# Nanobody changes against archaeal elongation factor 1-beta

A threonine in the last strand of archaeal elongation factor 1-beta marks the site studied here, where a nanobody's CDR3 runs alongside the end of the target chain. Neighboring strands supply aliphatic side chains bordered by charged ones. All structures and binding effects described here are computed, and however believable, none has been measured.

Target sequence: MGNVLVILRILPNSPDVDLDQLMERVKKTLPEKIVVREYKKEDMAFGLKSILVGLTMPDEEGYTETLEDKIRNVEGVEDITIENITRIL

Starting nanobody: DVQLVESGGGLVQAGGSLRVSCAASGRTLSDYVVGWFRQAPGKEREFVAAIIFSFGSTYYADSVKGRFTISRDSAKNTVYLQMNSLKPEDTAVYYCAAVDELKISSISGDDSYAYWGQGTQVTVSS

A model of the two together, with the target as the first chain:
């Protein structure tokens, strides 16, 4: 069993959402083995910003669904999209 | 398309240090994973280290962990590999490689990388 690097995008539900505070809520909801490594804020259309997140998690069944479910239910999150999953060593 | 040129190889005594560089042209590396691989004569090409350029996250093969450091310079569109405590076993041609961070399937898999340099020779004498 190895770890994977997941790159995902979080869409906030309003331009007024404080994205750093949103990421603190995201970190708190995630299981211990899902570790946020870095994130960056990116401009979207219509003045809205999104967050591109790089995280690592076990390459095990159920972690992707857990990741998606947990993040979607965070206050201020409209949606998420998994952009890429990469096997680490 | 991105083009990669390695430099900085040479002859060095065991225990010594050397820094190799990978300069990119054609496109900025900001959306790329950049890896270093090496190939000794008669051996398979093997993973050494990688960096996700935009995030700065780094990964190392066990054989070089603690001795080698991969880094980036965004202004120069360049990735470096600082090699310390060099051993004769580190003798190889060192290649840099790159691929879009959203298209890579394995950090250590050379078949996951789309663009390759021509390599730079590192020779460690005892």
């Amino acid at each position: 069993m190895g770890n994977v690097l997941v790159i995902l995008r979080i869409l906030p539900n309003s331009p007024d959402v404080d994205l750093d505070q949103l990421m603190e809520r995201v970190k708190k909801t995630l299981p211990e083995k899902i570790v946020v490594r870095e994130y960056k804020k990116e401009d979207m259309a219509f003045g809205l910003k999104s967050i591109l997140v790089g995280l690592t998690m076990p390459d095990e069944e159920g972690y992707t669904e857990t990741l998606e479910d947990k993040i979607r239910n965070v206050e201020g999150v409209e949606d998420i999209t998994i952009e890429n999953i990469t096997r680490i060593l | 398309d991105v083009q990669l040129v390695e430099s900085g190889g040479g002859l060095v005594q065991a225990g010594g240090s050397l820094r190799v560089s990978c300069a990119a042209s054609g496109r900025t590396l900001s959306d790329y994973v950049v890896g270093w691989f090496r190939q000794a004569p008669g051996k398979e090409r093997e993973f050494v280290a990688a960096i996700i350029f935009s995030f700065g996250s780094t990964y190392y093969a066990d054989s070089v962990k603690g001795r080698f450091t991969i880094s980036r310079d965004s202004a120069k569109n360049t990735v470096y590999l600082q090699m310390n405590s060099l051993k004769p076993e580190d003798t190889a041609v060192y290649y840099c490689a790159a691929v879009d961070e959203l298209k890579i399937s394995s950090i250590s898999g050379d078949d996951s990388y789309a663009y390759w340099g021509q390599g730079t020779q590192v020779t460690v004498s005892s």

Numbering is sequential along each chain and follows no antibody scheme. At the start, binder Ile104 and Ile107 rest against that threonine, Thr86, while binder Ser105 and Ile107 pair their backbones with target Arg87. In CDR2, binder Ile52, Phe55 and Tyr59 meet target Leu5, Leu52 and Ile88, respectively. Each candidate is made from, and compared with, the parent sequence, meaning the best design so far.

## G109S

G109S leaves predicted binding about the same. Neither glycine nor serine at this CDR3 position keeps a lasting contact with the target, and the change is not retained.

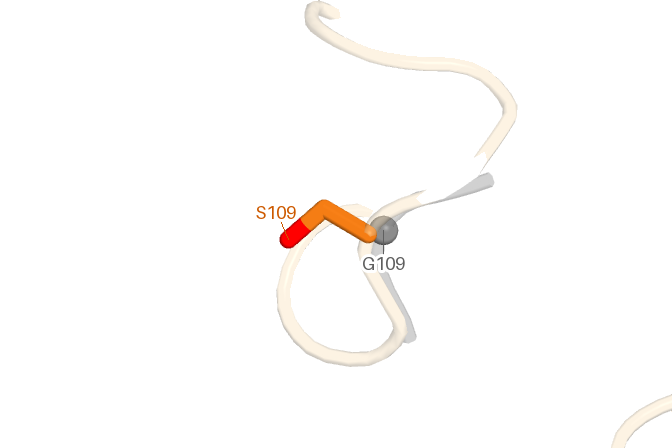
G109S, with the old side chain gray and the new one orange; target residues, blue in other close-ups, are too distant to appear. Here and below, any dashes link polar atoms that lie close in one sampled model; some don't hold up in repeat predictions, and the text doesn't count them.

## S54K/F55Q

S54K/F55Q is a poorer predicted binder and cannot be placed reliably. In the parent sequence, Ser54 grazes target Lys40, while Phe55 covers target Ile7, Glu38, Leu52 and Gly54. Like-charge repulsion or lost hydrophobic cover could be responsible.

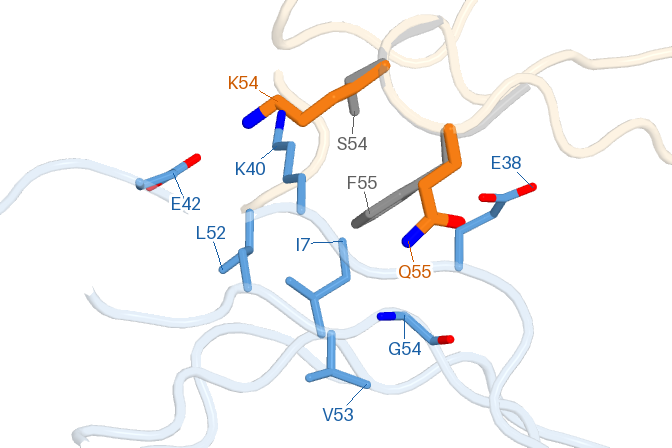
S54K/F55Q laid onto the parent pose, near target Ile7, Glu38, Lys40 and Leu52.

## S105H

S105H is essentially neutral in the calculation and is not carried forward. Either residue pairs its backbone with target Arg87, a hydrogen bond that does not involve the side chain.

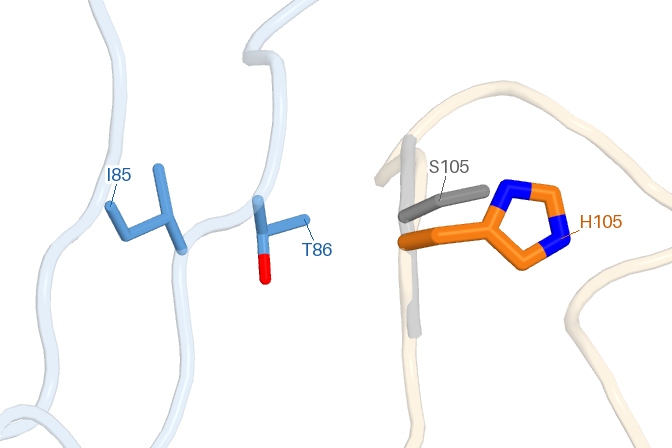
S105H beside target Ile85 and Thr86.

## I104W/S105H

I104W/S105H is strongly disfavored by the calculation, which finds no dependable pose. Binder Ile104 normally leans on target Thr86 and hydrogen-bonds through its backbone to Asn84 and Thr86. Since S105H alone is neutral, the bulky tryptophan is the likelier cause.

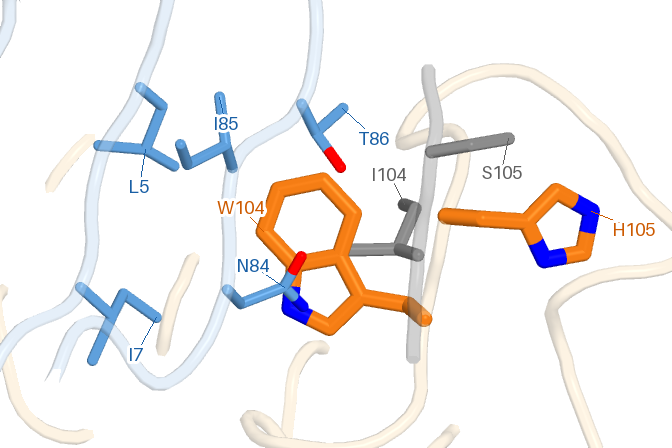
I104W/S105H with target Leu5, Ile7, Asn84 and Thr86.

## L102W/I104Q

L102W/I104Q is predicted to diminish binding greatly, and its placement is uncertain. Binder Leu102 ordinarily touches target Ile7, Glu83 and Asn84. Tryptophan may crowd that spot, and glutamine may be too polar to replace Ile104 against target Thr86.

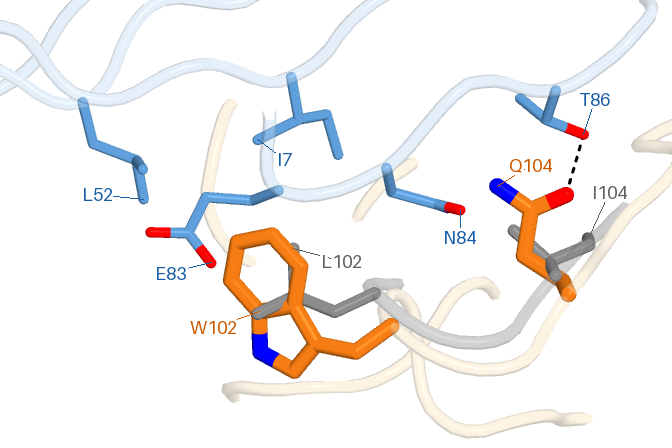
L102W/I104Q with target Ile7, Glu83, Asn84 and Thr86.

## Y59L

The calculation disfavors Y59L and yields no trustworthy pose. The binder's tyrosine lies against target Ile88, and a shorter, branched leucine may fail to reproduce the ring's reach.

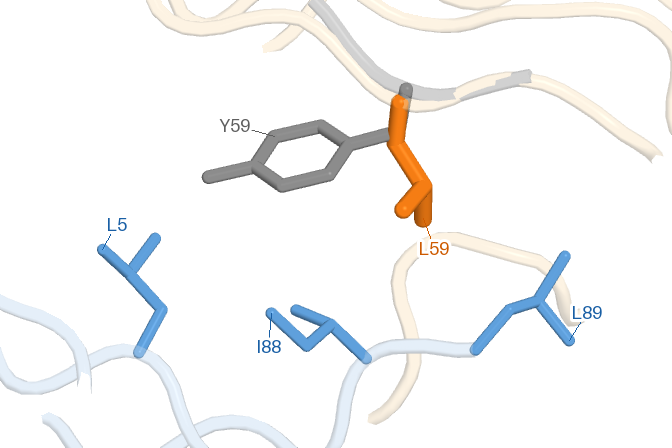
Y59L near target Leu5, Ile88 and Leu89.

## L102E/I104L

L102E/I104L makes a poorer predicted binder, with unresolved geometry. Glutamate would bring a negative charge next to target Glu83, while leucine would reshape the contact with target Thr86. Either could matter, and the starting design remains the parent sequence.

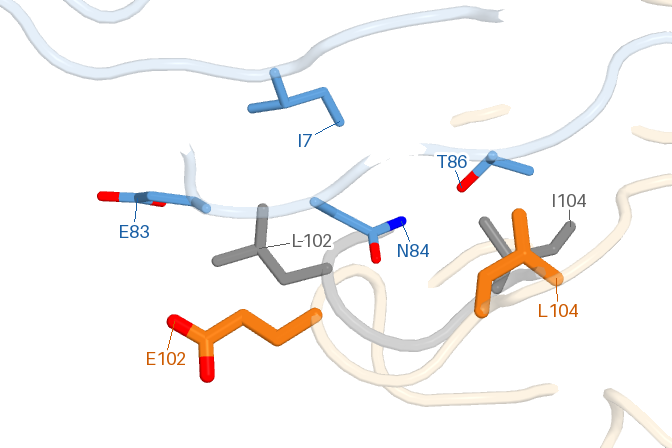
L102E/I104L beside target Ile7, Glu83, Asn84 and Thr86.

## S54I/F55L/E101Y

S54I/F55L/E101Y is a far better predicted binder and becomes the parent sequence. Where serine only skims target Lys40, Ile54 packs against both Lys40 and Leu52. Binder Leu55 keeps target Glu38 and Leu52, exchanging Ile7 and Gly54 for Tyr39. Binder Tyr101 preserves the contact with target Ile7 and the backbone hydrogen bond to Asn84.

Elsewhere, binder Tyr59 reaches target Leu5, binder Ser108 pairs backbones with target Ile88, and binder Leu102 leaves target Ile7. Two adjacent aliphatic residues plausibly cover target Leu52 and the hydrocarbon stem of Lys40 well, but no single change can be credited.

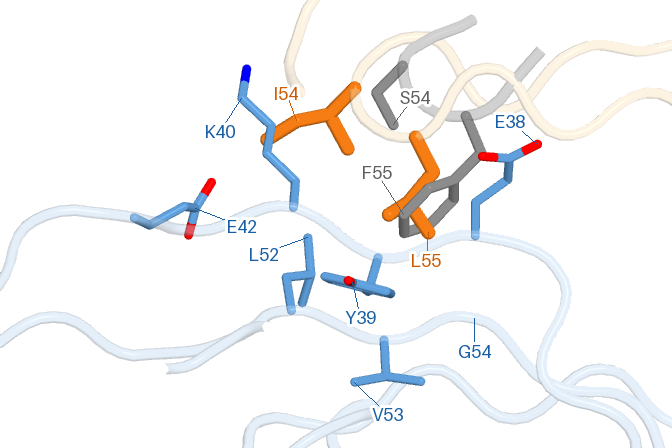
S54I/F55L against target Glu38, Tyr39, Lys40 and Leu52.

## F53W/I107Y

F53W/I107Y is heavily disfavored by the calculation and has no reliable pose. Binder Phe53 makes no persistent target contact, whereas Ile107 nestles against target Thr86 and Ile88. Tyrosine may be too large there, although tryptophan could also disturb CDR2.

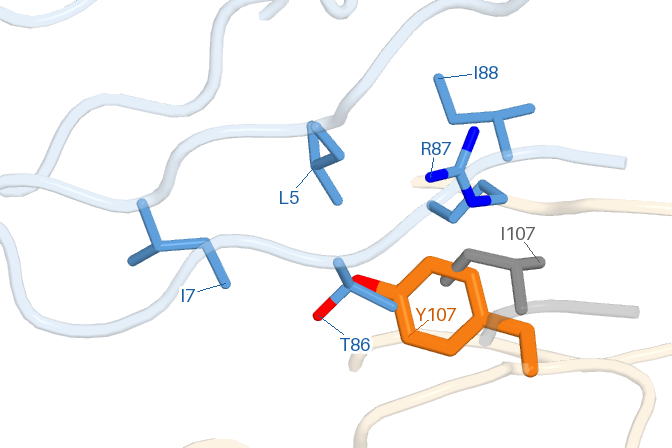
I107Y near target Thr86, Arg87 and Ile88.

## L55E

L55E is predicted to diminish binding sharply, leaving the complex poorly defined. The binder's leucine sits against target Glu38, Tyr39 and Leu52. A carboxylate would probably repel Glu38 and be costly to bury beside Leu52.

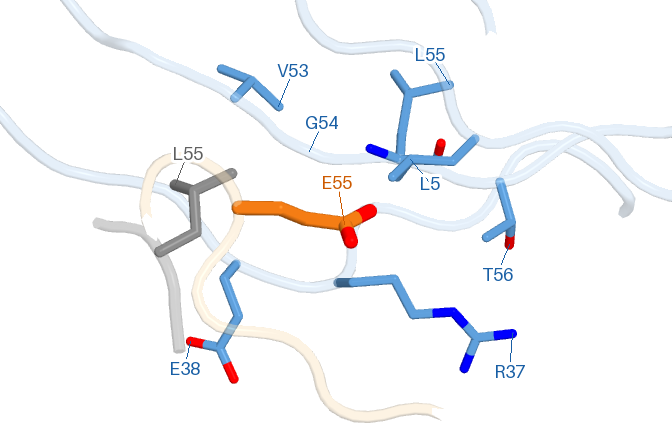
L55E overlaid on the parent pose, near target Arg37, Glu38 and Gly54.

## I52P/L55S

I52P/L55S is a much poorer predicted binder, and its pose shifts. Binder Pro52 still meets target Leu5, but Ser55 leaves the leucine's partners for target Arg37. Binder Tyr59 loses target Leu5, and binder Ser108 loses its backbone bond to target Ile88. Binder Asp31 and Arg72 gain salt bridges to target Lys40 and Glu38, respectively, and binder Ile54 reaches target Ile7, evidently without making up the loss.

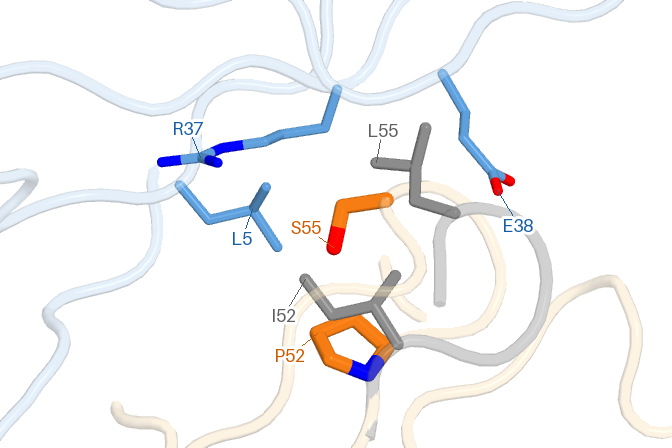
I52P/L55S near target Leu5, Arg37 and Glu38, with the old binder laid onto the new pose.

## L102K

L102K is predicted to boost binding and joins the parent sequence. Leucine packs against target Glu83, whereas lysine only brushes Glu83 and Asn84. Neighboring binder Tyr101 gains a hydrogen bond to Glu83. That bond, or a positive charge near the acid, may explain the gain, though no salt bridge appears.

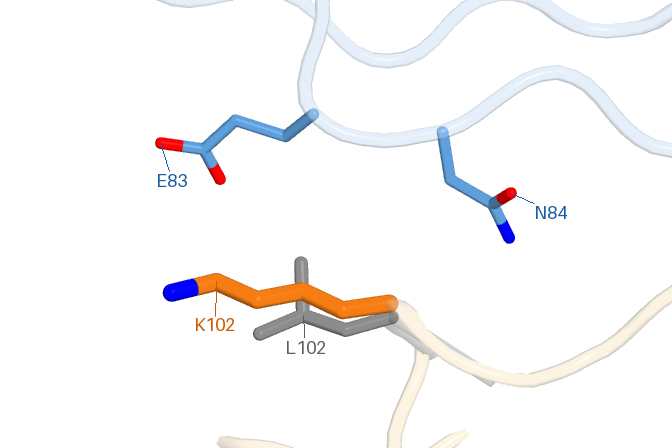
L102K beside target Glu83 and Asn84.

## I52Y/I107Y

The calculation strongly disfavors I52Y/I107Y and cannot settle on a pose. Binder Ile52 normally meets target Leu5, and binder Ile107 meets target Thr86 and Ile88. Rings may overfill these spaces, although neither candidate containing I107Y tests it alone.

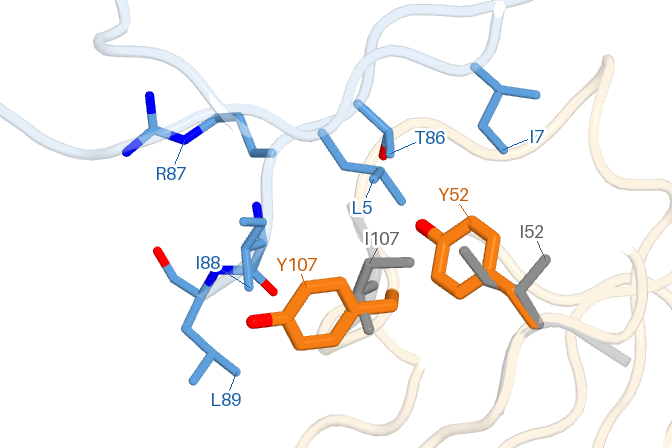
I52Y/I107Y superposed on the parent pose, with target Leu5, Thr86 and Ile88.

## I107T

I107T gives a far poorer predicted binder with no clear placement. Threonine keeps isoleucine's branching but is smaller and polar, which suggests that hydrophobic bulk against target Thr86 and Ile88 supports the backbone pairing with Arg87.

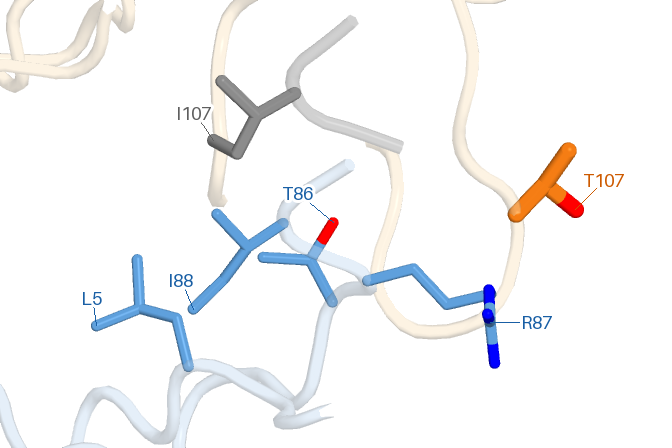
I107T laid onto the parent pose, beside target Thr86, Arg87 and Ile88.

## L55A/S57T/S108D

L55A/S57T/S108D is predicted to diminish binding severely, and its pose is uncertain. Alanine would remove much of the packing against target Glu38, Tyr39 and Leu52. Threonine alters a glancing contact with target Glu38, and aspartate brings charge near the target's terminal Leu89. Their contributions cannot be separated.

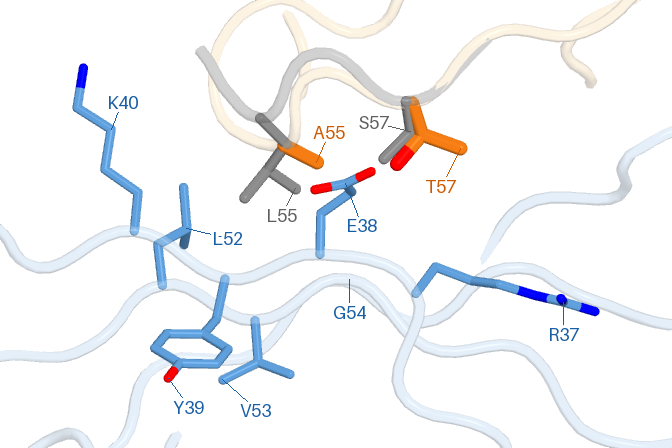
L55A/S57T overlaid on the parent pose, near target Glu38, Tyr39 and Leu52.

## S57N/K102Y

S57N/K102Y is disfavored by the calculation. Two faint contacts become closer, with Asn57 against target Glu38 and Tyr102 against target Glu83, so packing does not explain the result. Losing lysine's charge is one possibility.

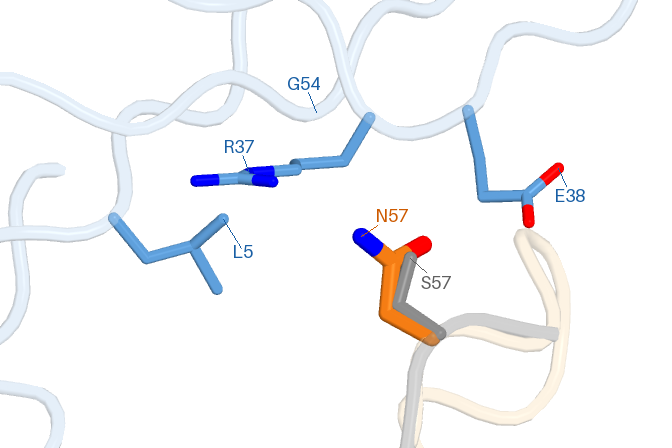
S57N near target Leu5, Arg37 and Glu38.

## Y101N/S106R/S108L

Y101N/S106R/S108L is a much poorer predicted binder. Binder Arg106 adds packing and a hydrogen bond with target Leu89, while target Ile88 gains packing from binder Leu108 and a backbone bond from Ile107. Binder Asn101 keeps target Ile7 and Asn84 but loses the tyrosine's contact with Leu52 and its hydrogen bond to Glu83. Those losses may outweigh the additions at the chain end, though no change is isolated.

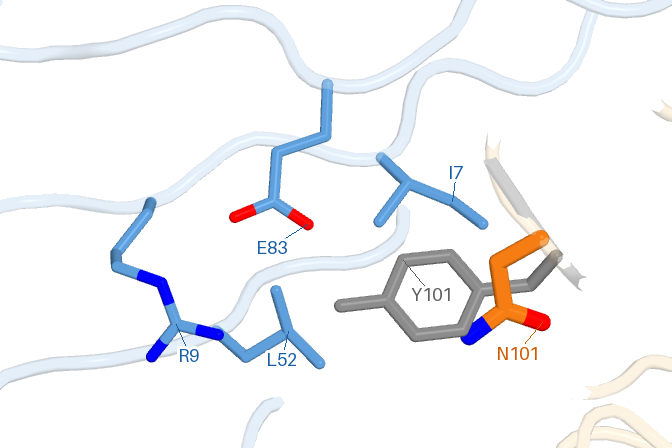
Y101N with target Ile7, Arg9, Leu52 and Glu83.

## Y59F/I107L

The calculation favors Y59F/I107L, which becomes the parent sequence. Binder Phe59 retains target Leu5 and Ile88 and adds Arg37. Binder Leu107 keeps the packing against target Thr86 and Ile88 and the backbone pairing with Arg87. Binder Ser57 gains a hydrogen bond to target Glu38, while binder Ser108 loses its backbone bond to target Ile88. Either conservative change might refine the hydrophobic fit.

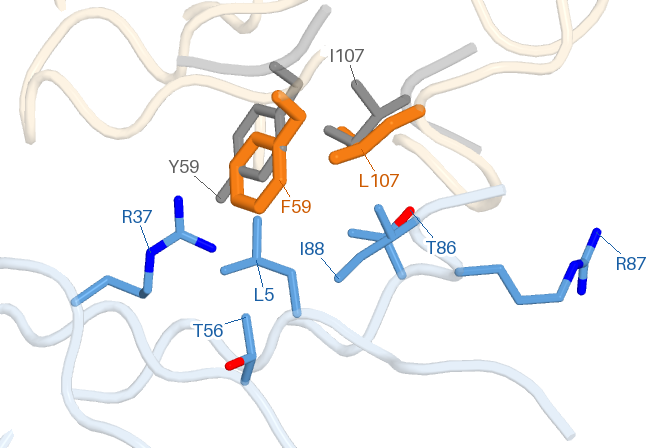
Y59F/I107L against target Leu5, Arg37, Thr86 and Ile88.

## I104F/S105N

I104F/S105N is predicted to diminish binding and is set aside. Binder Phe104 spreads onto target Ile7 and Asn84 but loses its backbone bond to Thr86. Binder Asn105 and Leu107 no longer pair with target Arg87, and Leu107 leaves target Thr86. Binder Tyr101 switches its hydrogen bond from target Glu83 to Arg9, and binder Ile52 gains target Ile7. The extra packing seems to come at the expense of strand pairing.

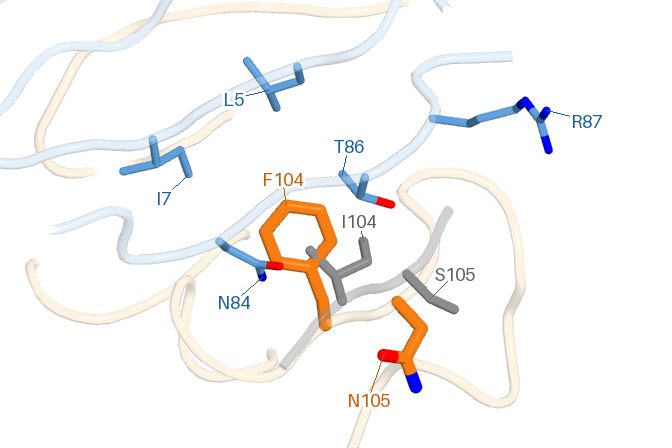
I104F/S105N with target Ile7, Asn84, Thr86 and Arg87.

## S54I/F55L/Y59F/E101Y/L102K/I107L

The best design overall carries these six changes. It is a far better predicted binder than the starting nanobody, and its interface is modelled with confidence.

Final sequence: DVQLVESGGGLVQAGGSLRVSCAASGRTLSDYVVGWFRQAPGKEREFVAAIIFILGSTFYADSVKGRFTISRDSAKNTVYLQMNSLKPEDTAVYYCAAVDYKKISSLSGDDSYAYWGQGTQVTVSS

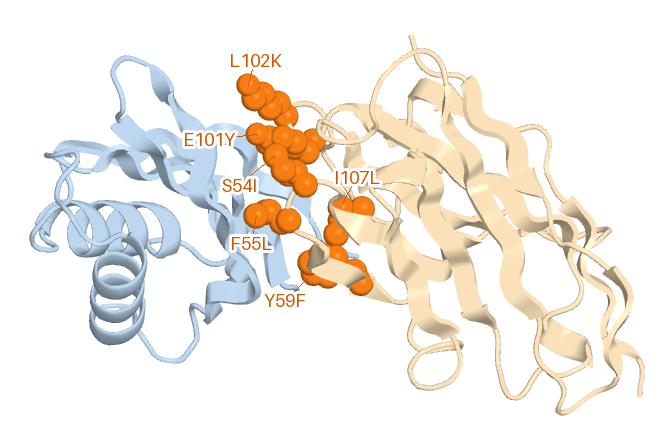
The final complex, with the target pale blue, the binder pale orange and side chains that differ from the start as orange spheres.

## What the target wants from a binder

The predictions favor a CDR3 whose backbone hydrogen-bonds along target Asn84, Thr86 and Arg87, supported by medium aliphatic side chains: isoleucine at binder position 104 and leucine or isoleucine at 107. Near target Glu83, they favor a hydrogen-bonding tyrosine at binder position 101 and lysine at 102.

In CDR2, the favored pattern places Ile52 on target Leu5, aliphatic residues at 54 and 55 around target Leu52, and an aromatic ring at 59 against target Leu5, Arg37 and Ile88. Binder Ser57 supplies a hydrogen bond to target Glu38. Of the retained changes, only L102K is tested alone.

The calculations argue against acid at binder position 55, leucine at 59 and threonine at 107. Combined changes also cast doubt on small or polar residues at 55 and aromatics at 104 or 107. Added contacts are not favored when the central packing or backbone pairing is lost along with them.